Side-chain recognition in a minibinder for FlgN

The target is FlgN from Planococcaceae, a member of a family of flagellar export chaperones. Its binding site runs along several helices and takes in a loop near the C-terminus. The binder is a 64-residue miniprotein with two helices. All structures and binding outcomes here come from prediction, and none has been measured.

Target sequence: MLQLITTLKELMVILEKLINLAERKKVVLVERKVDELNQLVQEEAKIIKQLNQVDQEREQLVESVMQNHPSLSFSQFVEQLPDELTRKNLQSKLKTLQQLMMELHDINKVNESLIEDSVNFVQHMIEHITKSKQQHFNYQSPIGQQKSQTSNRGFFDTKA

Starting binder: MTEEEALRLYKALLEIAYGQLDIFEAYIKIFDLSEEDIGKSKELRKEIREGMKEVEEALREVNQ

The first mutant combines Glu15Ile, Leu21Trp, Asp22Lys and Phe24Asn in helix 1. Judged against the starting design, it confers greatly diminished predicted binding. Ile15 and Lys22 retain their predecessors' contacts with target Val41 and Ile48. Trp21, however, loses the leucine's contact with target Phe156, and Asn24 trades packing on target Thr158 for a hydrogen bond to Glu112. Lost nonpolar contact may contribute, but no single replacement can be blamed.

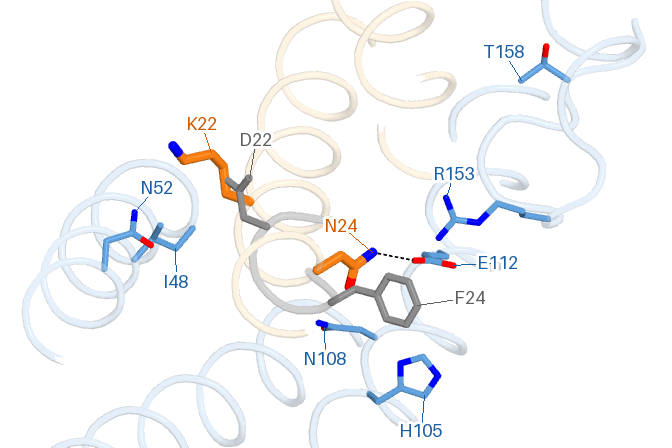
Phe24Asn and Asp22Lys near target Ile48, Glu112 and Thr158, with old side chains gray, new ones orange and target residues blue. Only one of the repeated predictions is pictured each time, with dashes for its possible hydrogen bonds; some don't hold up in repeat predictions, and the text doesn't count them.

With Ala6Leu and Arg8Ile, early in helix 1, predicted binding goes down. Leu6 adds target Met125 to the alanine's contact with Ile126, and Ile8 settles against target Val34. Yet the binder shifts, and its Glu3 loses a salt bridge to target Lys133. Local gains seem to be paid for elsewhere.

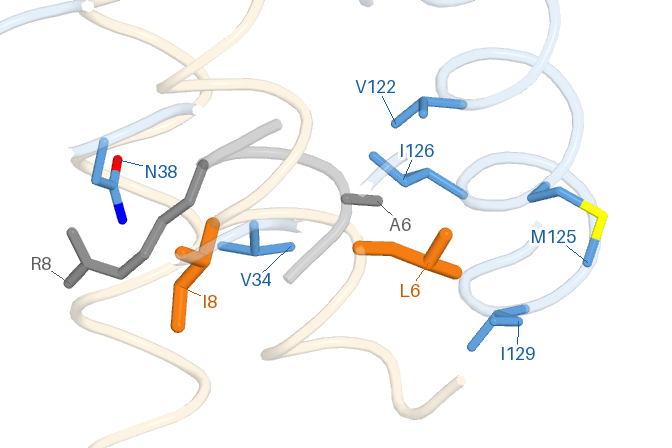
Ala6Leu and Arg8Ile beside target Val34, Met125 and Ile126.

Incorporating Ile16Ala, Asp32Glu, Leu44Lys and Gly51Leu is expected to leave affinity about the same. In helix 1, Ala16 gives up target Lys25, Leu37 and Val41, keeping only Ile115. In helix 2, Lys44 adds a hydrogen bond to the backbone of target Phe155, while the other two positions contribute little contact. Either the large side chain at 16 is dispensable or its loss is offset. The starting design stays.

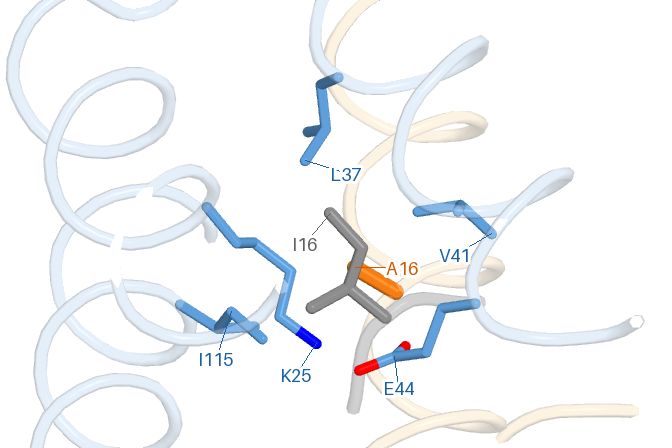
Ile16Ala among target Lys25, Leu37, Val41 and Ile115.

Judged against the starting design, Glu61Met confers improved predicted binding and is carried forward. Near the end of helix 2, the glutamate only grazes target Gln140, and the methionine has no stable partner. The binder repositions, bringing its Ile30 onto target Phe155 and its Asp32 to Arg153 and Thr158. The benefit appears indirect, and local contacts do not explain it.

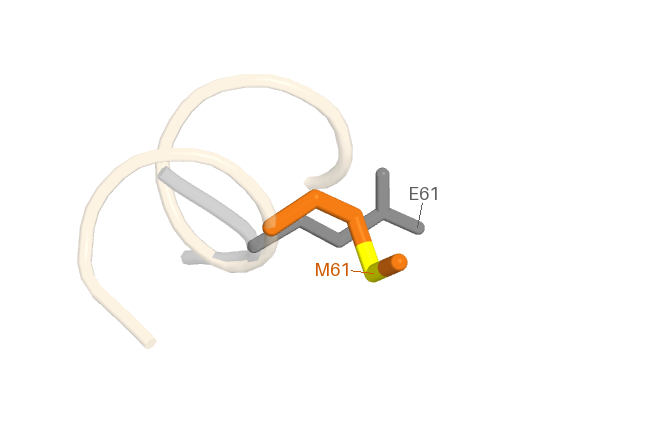
Glu61Met, with the old binder laid onto the new pose and no target residue close enough to draw.

When Ala6Thr, Glu15Arg, Ala26Leu and Glu47Asp are added, modelled binding goes down. Thr6 gains target Ile129, Arg15 hydrogen-bonds to target Asn38, Leu26 meets target Leu51, and Asp47 stays on target Phe137. Meanwhile binder Gln20 loses its hold on target Asn108. New contacts need not add up to a better interface, and the set is dropped.

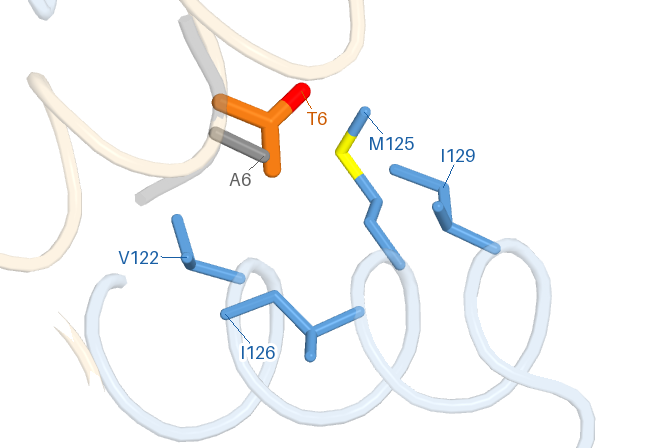
Ala6Thr beside target Ile126 and Ile129.

Incorporating Phe31Ile, at the end of helix 1, is predicted to reduce affinity sharply. Phenylalanine lies against target Gln98, Met101 and Phe155, whereas isoleucine just brushes Gln98. The binder shifts and the neighboring contacts of its Ile30 and Asp32 give way. A shorter, branched side chain apparently cannot replace the broad ring, although both are hydrophobic.

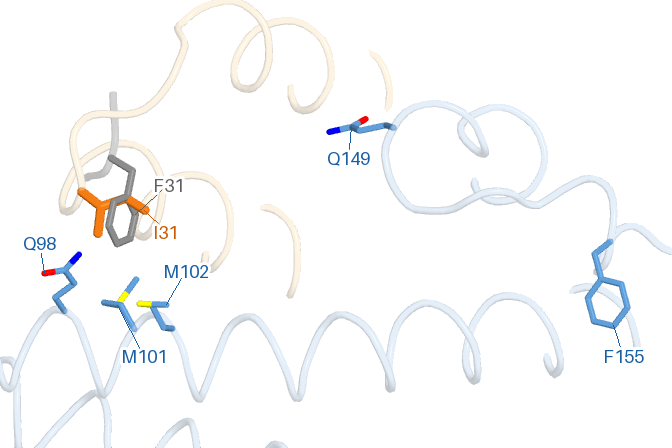
Phe31Ile near target Gln98, Met101 and Phe155.

Judged against the best design so far, Ile30Tyr confers essentially no change in predicted binding. Tyrosine keeps the isoleucine's contacts with target Met101, Phe155 and Phe156 and adds hydrogen bonds to Asp55 and Arg58. Binder Asp32 loses its contacts, which may cancel the gain. Isoleucine is retained.

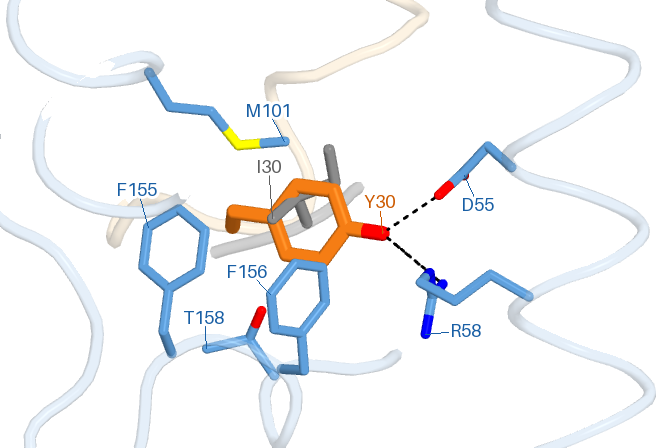
Ile30Tyr among target Asp55, Arg58, Met101, Phe155 and Phe156.

With Leu9Tyr, Gln20Ile, Asp22Glu and Lys29Arg, all in helix 1, predicted binding goes up, and the set is kept. Tyr9 extends the leucine's footprint to target Leu37 and Ser118, hydrogen-bonding to the latter. Ile20 gives up the glutamine's hydrogen bonds and rests against target Asn108 and Asn111, while Glu22 remains on target Ile48. Arg29 keeps the salt bridge to target Asp55, loses that to Glu59, bonds to Asn52 and no longer crowds the like charge of Arg58. The pose also moves, so the credit belongs to the group.

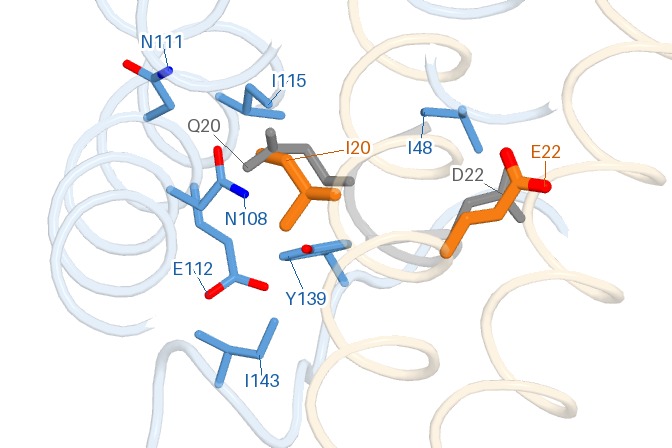
Gln20Ile and Asp22Glu near target Asn108, Asn111 and Ile48.

Incorporating Ile30Gly and Phe31Ile is expected to reduce affinity greatly. Glycine loses the isoleucine's packing on target Asp55, and Ile31 touches target Phe155 in place of Gln98 and Met101. Glycine may also loosen the helix, but Phe31Ile has already proved costly alone, so its share is unknown.

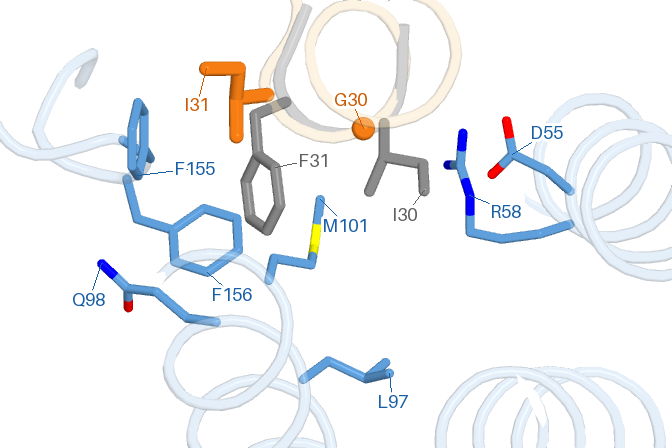
Phe31Ile and Ile30Gly near target Asp55, Gln98, Met101 and Phe155.

Against the best design so far, Leu7His, Tyr9Leu, Ile20Thr and Leu33Gln confer diminished predicted binding. His7 keeps target Ile126 but loses Ile129, and Leu9 surrenders target Leu37 and Ser118. Thr20 gains a hydrogen bond to target Lys25, while Gln33, in the binder's loop, hardly reaches the target. The result is consistent with a preference for Tyr9 and Ile20, without isolating either.

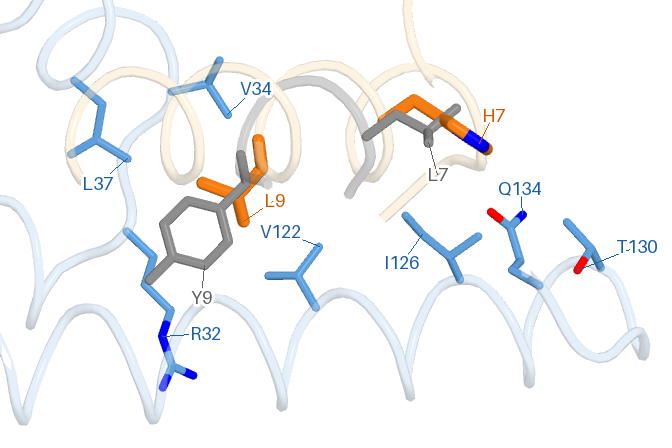
Tyr9Leu and Leu7His near target Val34, Leu37, Val122 and Ile126.

With Leu14Lys, midway along helix 1, computed binding goes down steeply. Leucine lies against target Phe137, but lysine finds no lasting partner, and binder Ala17 loses that ring too. A charged side chain probably suits this nonpolar contact poorly, so leucine stays.

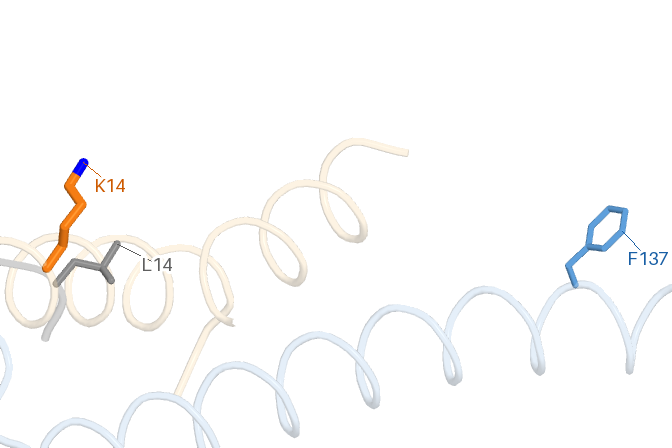
Leu14Lys beside target Phe137.

Incorporating Tyr10Lys and Ile16Ser in helix 1 is predicted to boost affinity, and both are carried forward. Lys10 loses target Val119 but stays against Val122 and Ile126 and hydrogen-bonds to Gln123, as suits a hydrocarbon stem with a polar tip. Ser16 exchanges broad nonpolar contact for a hydrogen bond to target Lys25. The binder shifts, placing its Leu13 on target Leu37 and its Ala17 on Phe156. Less bulk may permit this seating, though the two effects cannot be separated.

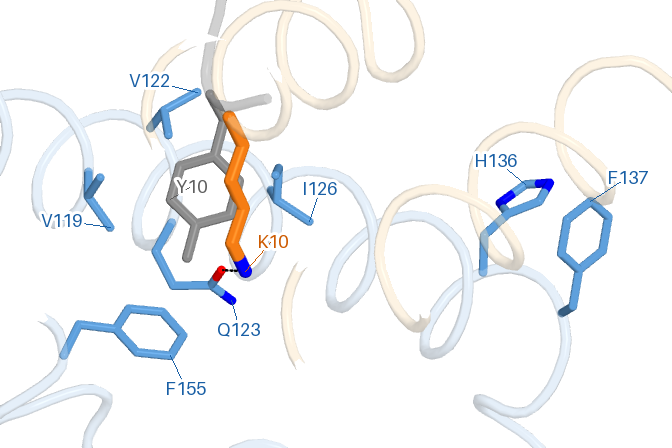
Tyr10Lys near target Val119, Val122, Gln123 and Ile126.

Judged against this new best design, Lys10Glu with Asp37Pro confers little or no change in modelled binding. Glu10 leaves the lysine's partners and hydrogen-bonds to target Tyr139 and Ser141. Position 37, in helix 2, only skims target Lys159 either way. A positive charge at 10 thus seems inessential, but the pair is not adopted.

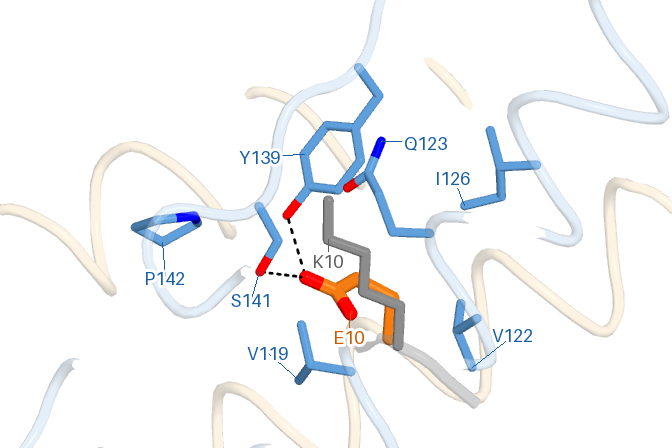
Lys10Glu near target Val122, Gln123, Ile126, Tyr139 and Ser141.

With Glu22Arg, Phe24Leu, Tyr27Asp and Phe31Tyr, late in helix 1, predicted binding goes down. Arg22 stays on target Ile48, but Leu24 retains little of the ring's contact with target His105, and Asp27 loses target Met101. Tyr31 leaves target Leu97 and Gln98 for His105 and a hydrogen bond to the Met101 backbone. The binder moves, and its Arg29 loses both polar partners. Disruption of the aromatic cluster is a plausible cause.

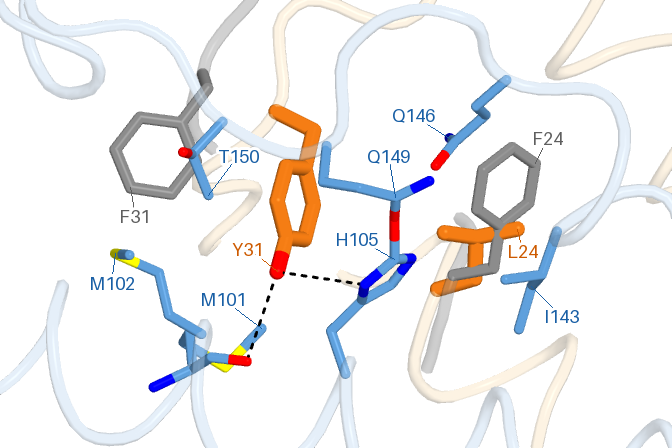
Phe31Tyr and Phe24Leu near target Met101 and His105, with the old binder laid onto the new pose.

Incorporating Glu15Leu alone is expected to reduce affinity sharply. This helix 1 glutamate lies at the fringe of target Asn38 and Val41. Leucine packs against Val41, while binder Ala17 loses target Phe156. The contacts hardly explain so large a penalty, but every mutant lacking Glu15 fares worse, suggesting that its negative charge matters.

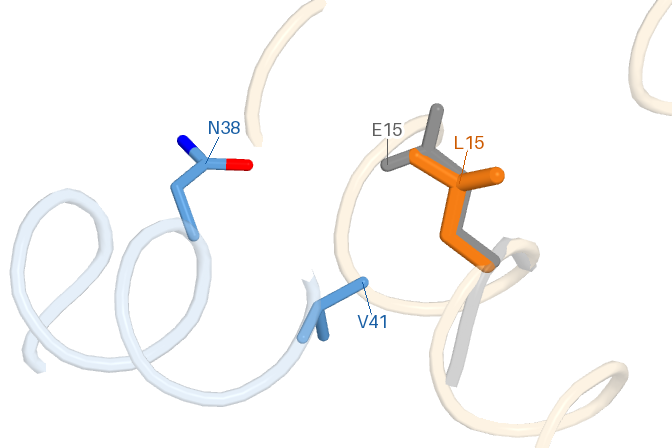
Glu15Leu beside target Asn38 and Val41.

Judged against the best design so far, Ile30Met with Ile48Leu confers about the same predicted binding and is not kept. Met30 moves from target Asp55 and Arg58 to Met101, Phe155 and Phe156, with a backbone hydrogen bond to the last. Leu48, in helix 2, picks up target Phe137. Binder Ala17 and Phe31 lose some packing, perhaps balancing these gains.

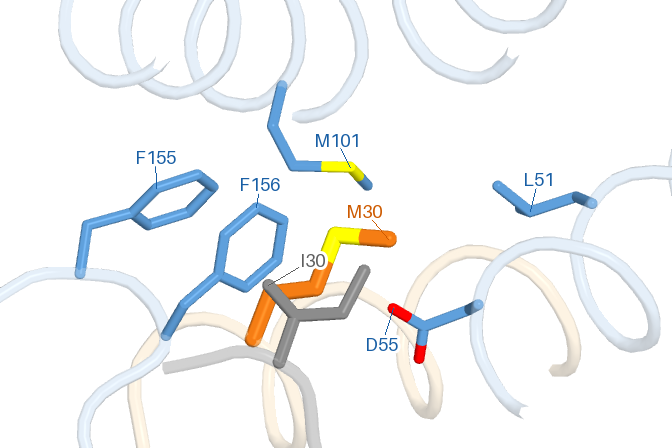
Ile30Met near target Asp55, Met101, Phe155 and Phe156, with the old binder laid onto the new pose.

The best design overall carries Leu9Tyr, Tyr10Lys, Ile16Ser, Gln20Ile, Asp22Glu, Lys29Arg and Glu61Met. It is predicted to bind far better than the starting design, with a confidently modelled interface.

Final binder: MTEEEALRYKKALLESAYGILEIFEAYIRIFDLSEEDIGKSKELRKEIREGMKEVEEALRMVNQ

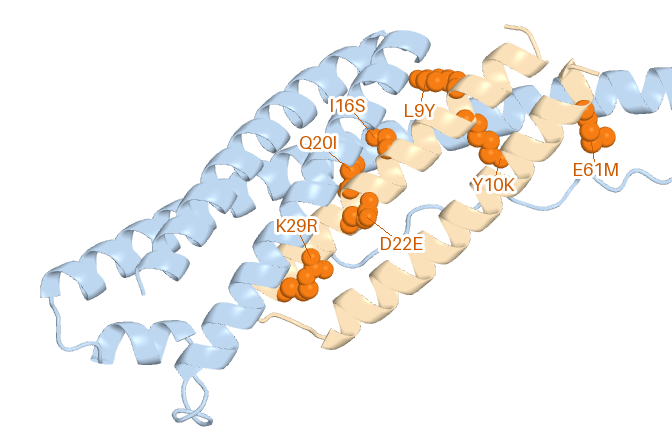
The final complex, with the target pale blue, the binder pale orange and side chains that differ from the start shown as orange spheres.

For this target, the predictions favor an interface carried by binder helix 1. At one end, Ala6, Leu7, Tyr9 and Leu13 cover the nonpolar surface around target Leu37, Val122 and Ile126, flanked by a salt bridge from Glu3 to target Lys133. In the middle, Ile20, Leu21 and Ile23 supply hydrophobic packing around target Phe156 and Leu104. At the other end, the rings of Phe24, Tyr27 and Phe31 meet target His105 and Met101, while Arg29 pairs with target Asp55. Small, polar Ser16 suits target Lys25, and Met61 helps without a direct contact, whereas positions 10 and 30 accept varied side chains.

The clearest evidence, from single replacements, favors keeping leucine at 14, glutamate at 15 and phenylalanine at 31. The predictions argue against lysine at 14, a hydrophobic residue at 15, a shorter branched side chain at 31, and bulk that gains a local contact while unseating the rest of the helix.